# Reading a Nanobody Interface on a Bacterial Helix-Turn-Helix Domain

A lysine with glutamates close by on the same helix gives this binding site its character: a binder that reaches it meets both signs of charge within a small area. The target is an HTH deoR-type domain-containing protein from Bacteria, and the sequence shown may be only one domain of it. The binder is a nanobody, numbered here sequentially along the chain.

Target sequence: MRDSVGKQISVSERQIKLIEKLKEIGEISVPDARQVLPMVSDDTILRDFNDLVEKKIIKKKGHTKGARYILK

Starting binder sequence: QVQLVESGGGLVQAGGSLRLSCTASGRTSSIFAVAWFRQAPGKERDRVSAIIGERNIVWYHDSVKGRFTISRDNAKNTVYLQMNSLKPEDTAVYYCAAQLNGPGGSGLTPDYWGQGTQVTVSS

Backbone model:
Amino acid sequence: MRDSVGKQISVSERQIKLIEKLKEIGEISVPDARQVLPMVSDDTILRDFNDLVEKKIIKKKGHTKGARYILK
Amino acid sequence: QVQLVESGGGLVQAGGSLRLSCTASGRTSSIFAVAWFRQAPGKERDRVSAIIGERNIVWYHDSVKGRFTISRDNAKNTVYLQMNSLKPEDTAVYYCAAQLNGPGGSGLTPDYWGQGTQVTVSS
Repeated sequence: MRDSVGKQISVSERQIKLIEKLKEIGEISVPDARQVLPMVSDDTILRDFNDLVEKKIIKKKGHTKGARYILK
Repeated sequence: QVQLVESGGGLVQAGGSLRLSCTASGRTSSIFAVAWFRQAPGKERDRVSAIIGERNIVWYHDSVKGRFTISRDNAKNTVYLQMNSLKPEDTAVYYCAAQLNGPGGSGLTPDYWGQGTQVTVSS
């Protein structure tokens, strides 16, 4: 039997940049995300974050537009 | 600390396949992510694919999506890049790179690099 291969979770190019920034600074917010995605709207950033939360890659702290996200 | 050794490069005809290997040694438990980069002469070094974290989060550059597959064998401390349907534009030196856990490095720059392996795709 070959070595086991775990389930893989695909992310977008924008999302890899968000994860890299998150690892660098420990917590990430929409303003932080704008530093690495300056041509991307806040709504798109929020969609990217929400998808990462749904995939259980990150988790959300807080309940407003000032929410912060950490690696799960 | 961490050493990375690439293998599997070579000359292949267009439409062919190669599998690259990146074997890590040293303090391998501290590795957060492994990525493959490539650099053709006169061009910038570009990230091709990455595998991140314990849950095998994967990413592919659009130019290789559907043709290249990254995978990992933790028992062998090895990350693979299966390259199918190769095109002449895939010709480059391919580098394996590792980013460590914690605050090491910039987070935007890998902490360790391999020496590179040449991939040449002829028509």

Everything said here about binding comes from computed structure predictions, not from laboratory measurements.

## The starting complex

The lysine is the target's K23, and the nearby glutamates are E20 and E24. In the starting model, the binder's F32, in CDR1, rests against K23 and L71 of the target. From CDR3, Q99 also touches K23, and L100 reaches it with a backbone hydrogen bond. The framework residue R47 forms a salt bridge with E20.

CDR2 covers the other half of the site. The backbones of the binder's N56 and V58 pair with the target's backbone at I9, and V58 pairs with V11 as well. R55 uses its side chain to hydrogen-bond the backbone of K56. I52 sits against I16, and W59 lies over V11, S12, E13 and I16.

Each round below tries one or more replacements on the reference, meaning the best design so far. A replacement is carried forward only when its round ranks better.

## CDR2 and CDR3 around K23 and K56

What happens when the large CDR2 side chain at position 59 is cut down, W59→A? The new design ranks better and becomes the reference. W59 covers V11, S12, E13 and I16, while A59 keeps only V11 and I16. Around it, V58 gains contact with S10, H61 with E13, and N101 a hydrogen bond to K23, though L100 loses its backbone bond to K23. Perhaps the smaller side chain lets its neighbors sit closer.

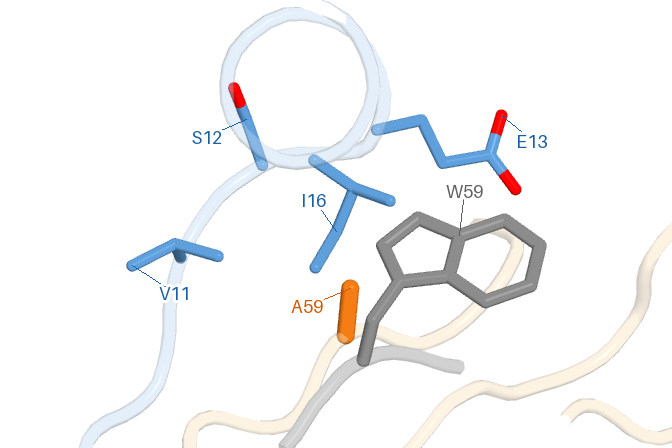
W59→A, with the old side chain in gray, the new one in orange and the target's V11, S12, E13 and I16 in blue. Here and below, any dashes link polar atoms that lie close in one sampled model; the text follows the consensus of the predictions, so the two can differ.

With A59 in place, how does a negative charge in CDR3 fare, N101→D? It ranks about the same, so the reference stays. N101 hydrogen-bonds to K23 and rests against it; D101 makes a salt bridge with the same lysine. Elsewhere, H61 loses its contact with E13. The opposite charges suit each other, but the result suggests that one good polar contact has simply been exchanged for another.

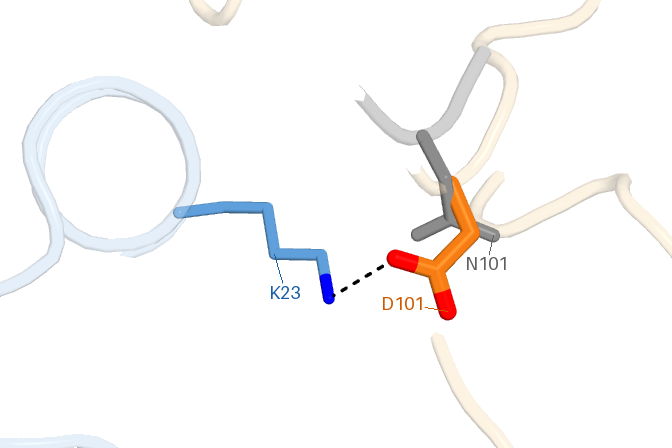
N101→D beside the target's K23.

Can a greasy side chain stand in for the arginine of CDR2, R55→I? This one ranks worse and is dropped. R55 rests on I9 and hydrogen-bonds the backbone of K56, whereas I55 keeps no steady contact with the target. The hydrogen bond from N101 to K23 disappears too. A likely reason is that isoleucine has no polar group with which to replace arginine's hydrogen bond.

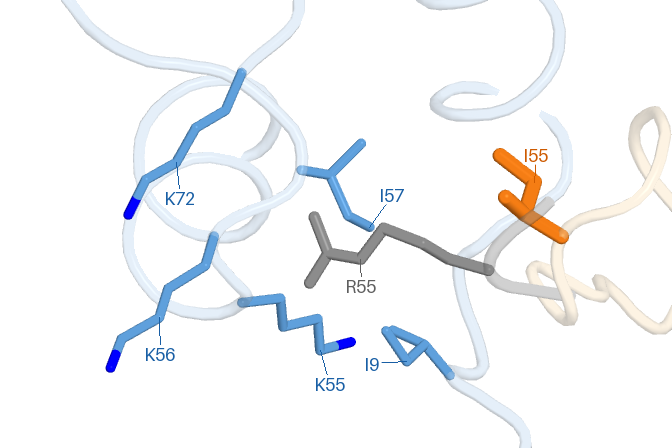
R55→I near the target's I9, K55, K56, I57 and K72.

Back in CDR3, what if position 101 carries a positive charge instead, N101→K? The ranking hardly moves, and the reference is kept. The side chain's hydrogen bond to K23 is gone and K101 only grazes that residue, as might be expected of two like charges. In exchange, the backbones of L100 and G102 now hydrogen-bond to K23, which may be why the loss costs so little.

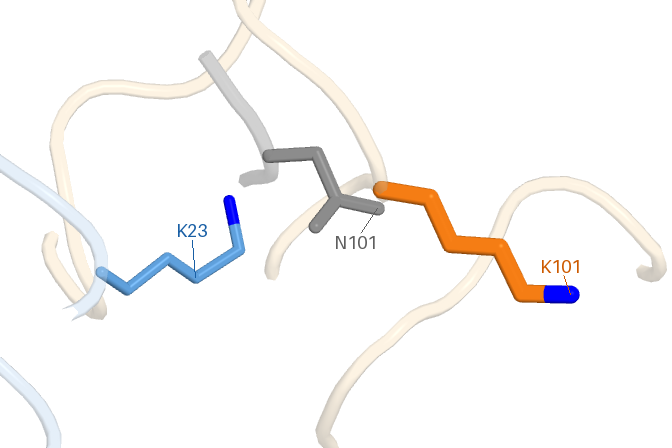
N101→K beside the target's K23.

Now three replacements arrive together: F32→L in CDR1, I51→P in CDR2 and L108→Y in CDR3. How does the set do? It ranks far worse, and none of the three is kept. In the reference, F32 rests on K23, I51 lightly meets Q8, and L108 lightly meets K17 and E20. With the changes, the model no longer settles on a trustworthy placement, so there are no new contacts to interpret. Proline's rigidity is a possible cause, but this round cannot separate the three.

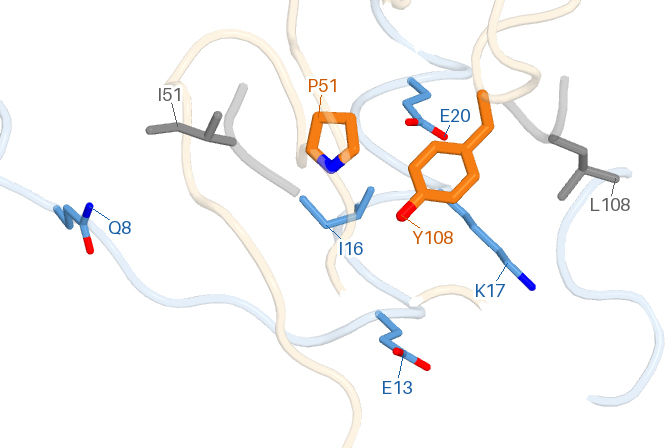
L108→Y and I51→P, with the variant laid onto the earlier design's pose, near the target's Q8, E13, I16, K17 and E20.

## Position 107 beside E20 and E24

Does a small polar side chain help in CDR3, G107→N? It ranks level with the reference, which stays as it is. G107 brushes E20 and E24, and N107 only E24. With so little contact before or after, the side chain probably has little to act on.

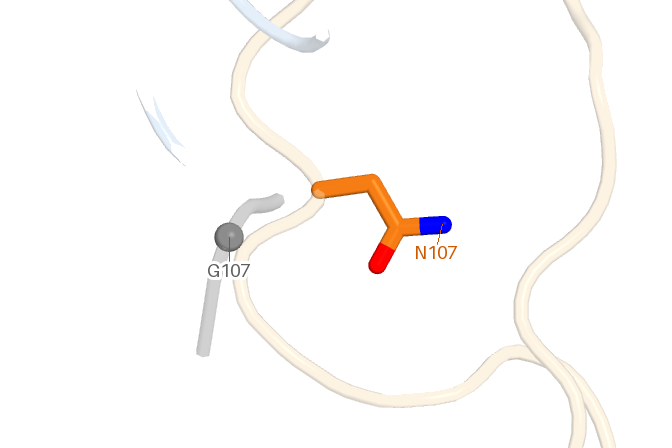
G107→N, with the old binder laid onto the new pose; no target residue lies close enough to be drawn.

And threonine at the same place, G107→T? Again there is no real change in rank, and glycine remains. T107 does rest more firmly against E20 than glycine does. That added contact appears too modest to matter by itself.

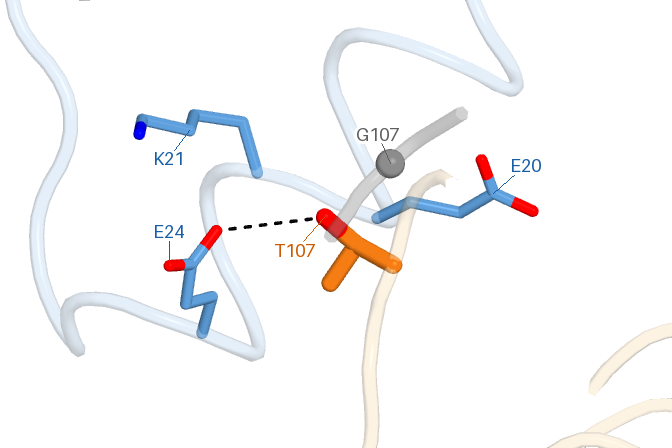
G107→T near the target's E20, K21 and E24.

What about a larger, aromatic side chain, G107→H? The outcome is once more about the same, and the reference holds. H107 lies against E20, K21 and E24 and hydrogen-bonds to E24, clearly more than glycine manages. The contacts do not explain why this brings no predicted gain.

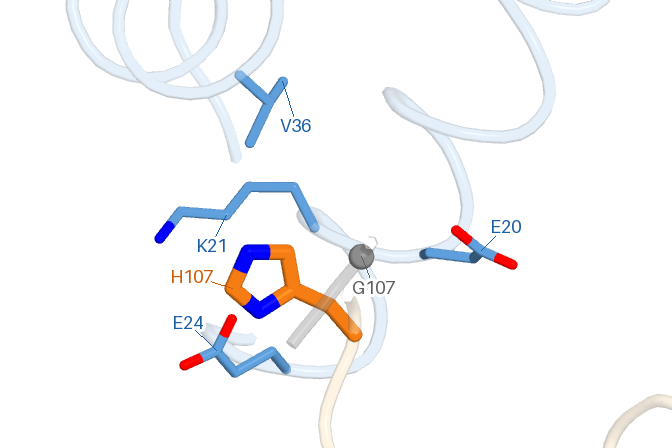
G107→H near the target's E20, K21, E24 and V36.

## CDR1 and CDR2 over the hydrophobic patch

Turning to CDR1, what does a longer side chain do at position 33, A33→M? It ranks better, and M33 joins A59 in the reference. A33 has no steady contact with the target, while M33 rests against E20. F32 also gains contact with I19, and R47 a salt bridge with E13, although H61 lets go of E13. Methionine's greater size probably fills space that alanine leaves open.

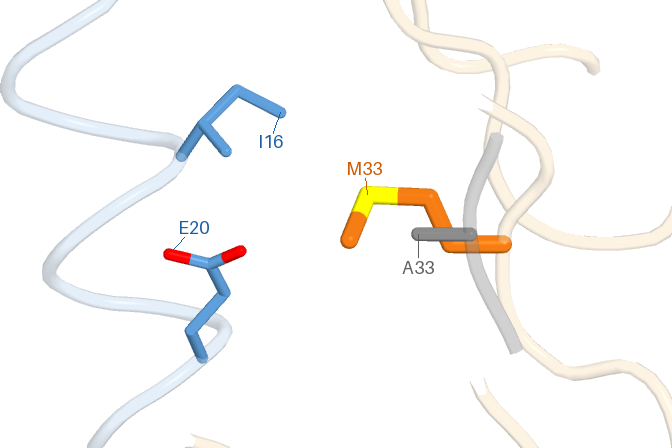
A33→M near the target's I16 and E20.

How does the strand-like part of CDR2 take a large aromatic residue, V58→Y? This ranks far worse, and valine stays. V58 rests on Q8 and S10 while its backbone pairs with I9 and V11. With Y58, the prediction loses any dependable pose, and those contacts cannot be counted on. Tyrosine is much bigger than valine, so crowding is a reasonable suspicion.

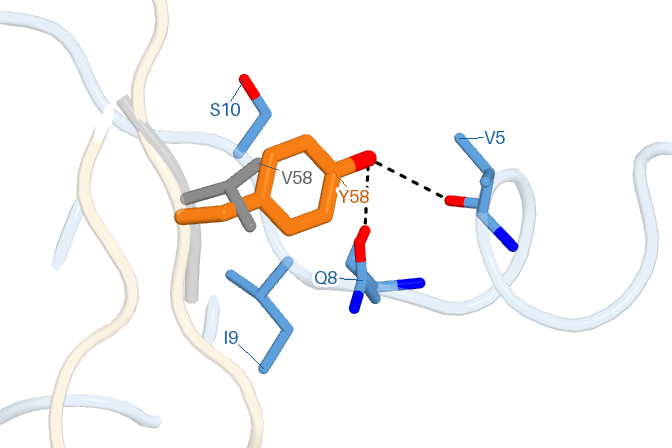
V58→Y near the target's V5, Q8, I9 and S10.

Next door, can the alanine give way to an acid, A59→D? The design falls far behind the reference, so A59 remains. The alanine touches V11 and I16, two hydrophobic residues, and with aspartate the modelled complex has no reliable arrangement. A charge facing such greasy neighbors is likely to be poorly placed.

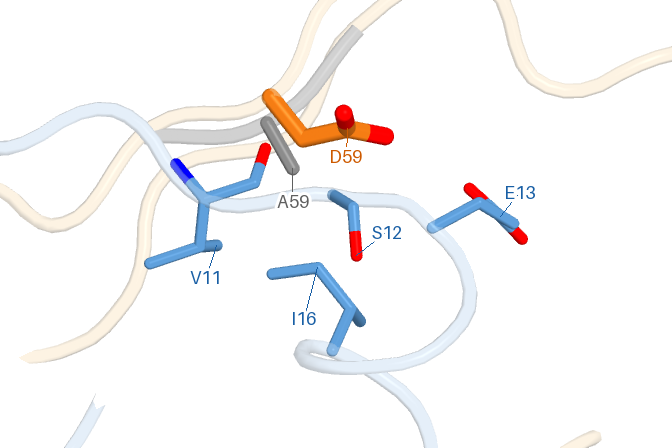
A59→D near the target's V11, S12, E13 and I16.

Is an aromatic ring needed in CDR1, or will a polar side chain do, F32→Q? The replacement ranks worse, and phenylalanine is kept. F32 rests on both I19 and K23. Q32 holds on to K23, even adding a hydrogen bond, but loses I19, and R55 also loses its contact with I9. It seems that the polar side chain cannot make up for the lost hydrophobic contact.

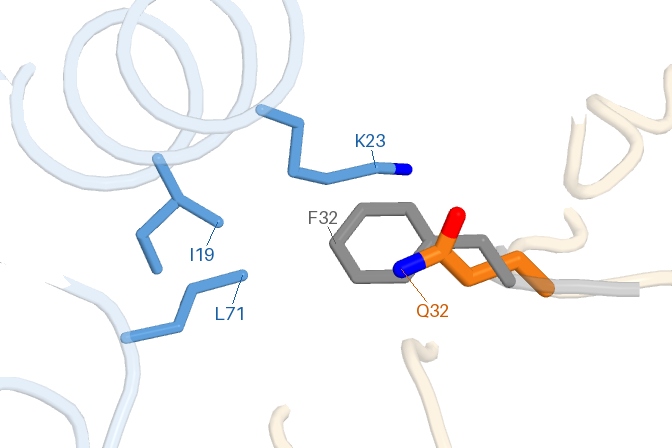
F32→Q near the target's I19, K23 and L71.

## CDR3 over E20 and K23, CDR2 along the loops

Three CDR3 replacements now come together: Q99→R, N101→D and G107→T. What do they do as a group? They rank better, and all three enter the reference beside A59 and M33. Q99 only skims E20, while R99 forms a salt bridge with it. N101 likewise makes light contact with K23, and D101 replaces that with a salt bridge. T107 makes only a faint contact with E24, and R55 gives up I9. Pairing opposite charges is the likely benefit. N101→D and G107→T each rank level when tried alone on an earlier reference, but Q99→R is never tried alone, so the credit stays shared.

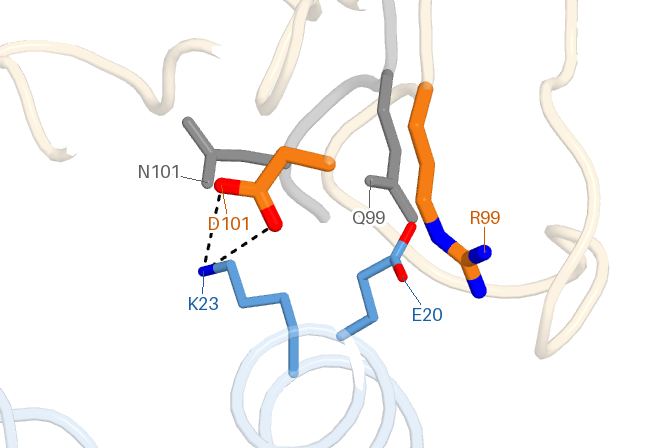
N101→D and Q99→R near the target's E20 and K23.

What if CDR1 and CDR2 change at once, with F32→L, R55→L and N56→H? The trio ranks far worse and is set aside. L32 still rests on K23. L55, however, merely grazes I19 and L71, where R55 hydrogen-bonds the backbones of K56 and K72. H56 keeps the backbone pairing with I9 but loses N56's contact with Q8. New contacts from I57 to I19 and from L108 to E20 do not rescue the ranking. The loss of arginine's polar contacts may contribute, though the round cannot show how much each replacement costs.

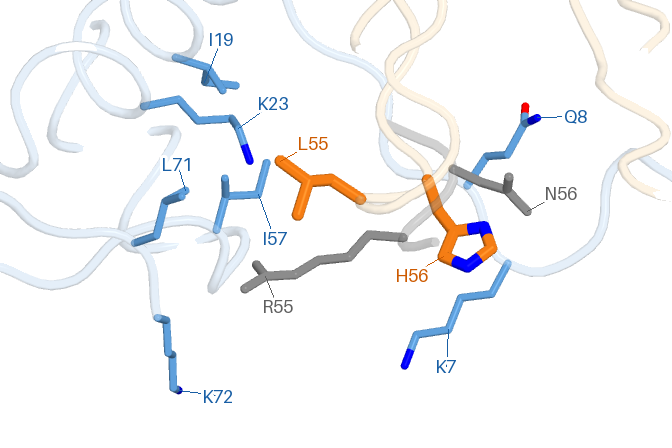
N56→H and R55→L near the target's K7, Q8, I19, K23, I57, L71 and K72.

Would a milder enlargement suit position 58, V58→L? It too ranks far worse, and valine stays in the reference. V58 has the same contacts as before, resting on Q8 and S10 and pairing through its backbone with I9 and V11. With L58, the prediction offers no pose firm enough to read. Leucine is hydrophobic like valine but larger, so tight space is again the simplest guess.

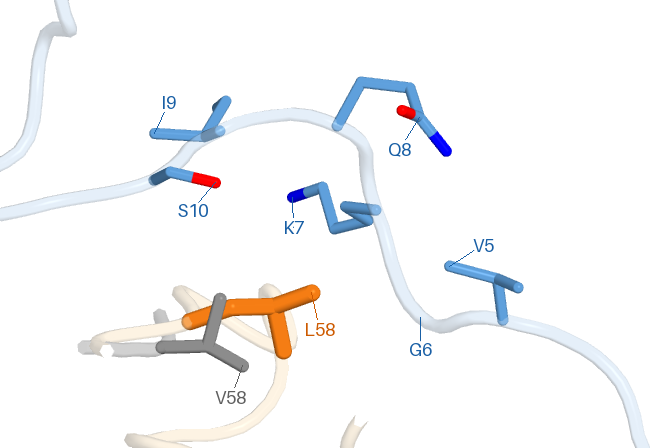
V58→L near the target's V5, G6, K7, Q8, I9 and S10.

Suppose the positive charge at 55 is kept in another form while two neighbors change: R55→K, N56→I and L108→Y. Does that work? The set ranks worse, and nothing is carried forward. K55 only brushes I9, I57 and K72, without R55's hydrogen bonds to the backbones of K56 and K72. I56 keeps Q8 and the backbone pairing with I9 and adds R2. Y108 stays against V36 and gains a hydrogen bond to K21. The lost arginine bonds are the clearest deficit, which suggests that charge alone is not enough at 55, but the three effects remain mixed.

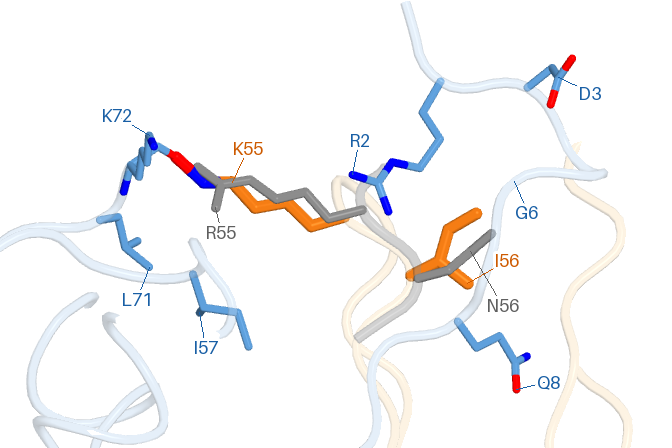
N56→I and R55→K near the target's R2, D3, G6, Q8, I57, L71 and K72.

Finally, late in CDR3, what does an aromatic residue do in place of an acid, D111→Y? It ranks far better and is taken into the reference. D111 has no steady contact with the target, whereas Y111 hydrogen-bonds to E20. In CDR2, R55 regains I9 and adds a hydrogen bond to the backbone of K55, and I57 also reaches I9. Exchanging a negative charge for a neutral side chain that can hydrogen-bond probably suits the acidic E20.

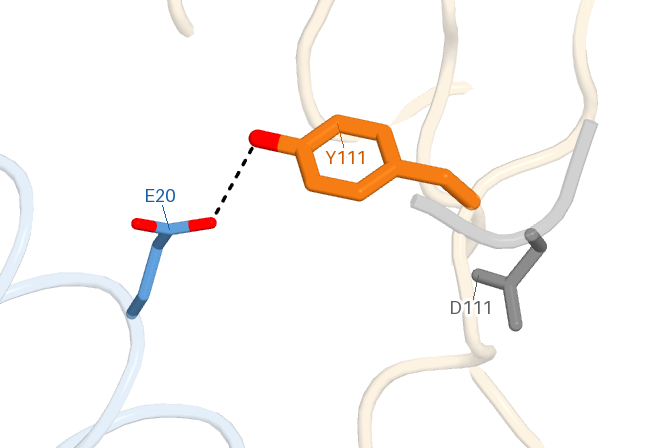
D111→Y beside the target's E20.

That last reference is the best design overall. It carries A59, M33, R99, D101, T107 and Y111, and it ranks far better than the starting design.

Final binder sequence: QVQLVESGGGLVQAGGSLRLSCTASGRTSSIFMVAWFRQAPGKERDRVSAIIGERNIVAYHDSVKGRFTISRDNAKNTVYLQMNSLKPEDTAVYYCAARLDGPGGSTLTPYYWGQGTQVTVSS

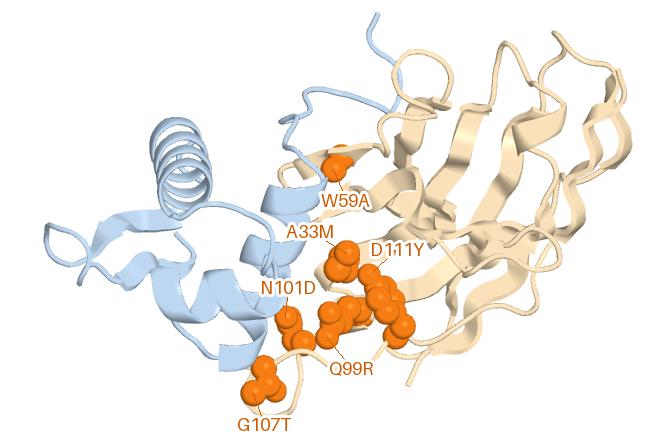
The whole final complex, with the target in pale blue, the binder in pale orange and the side chains that differ from the start as orange spheres.

## What this target wants from a binder

Around the helix, the predictions favor side chains that match the target's charges. R47 and R99 form salt bridges with E20, joined by E13 for R47 and E24 for R99, while D101 does so with K23. Y111 adds a hydrogen bond to E20, and its replacement of aspartate is the clearest single gain in CDR3. The case for R99 is less certain, because it arrives with two other changes. Position 101 is forgiving: asparagine, aspartate and lysine rank alike when compared singly. Position 107 is forgiving too, and extra contact there earns nothing visible.

In CDR1, the predictions favor hydrophobic side chains: phenylalanine at 32, against I19 and K23, and methionine at 33, against E20. Glutamine at 32 ranks worse. Leucine there appears only in losing combinations, so its own effect is unknown.

In CDR2, space and polarity both matter. Position 58 favors valine, since both larger side chains tried there lose the predicted pose. Position 59 favors something small and uncharged beside V11 and I16: alanine ranks above tryptophan, and aspartate falls far behind. Position 55 favors arginine, whose side chain hydrogen-bonds backbone in the K55 and K56 stretch. Isoleucine ranks worse there by itself, while leucine and lysine do so only in company. The backbone pairing of N56 and V58 with I9 and V11 runs through the final model and is worth preserving, though no round tests it directly.

What to avoid, then, is bulk at 58, a charge at 59, and the loss of arginine at 55 or of the aromatic ring at 32. Proline at 51, tyrosine at 108, and histidine or isoleucine at 56 appear only in sets that rank worse, so they call for caution rather than a verdict.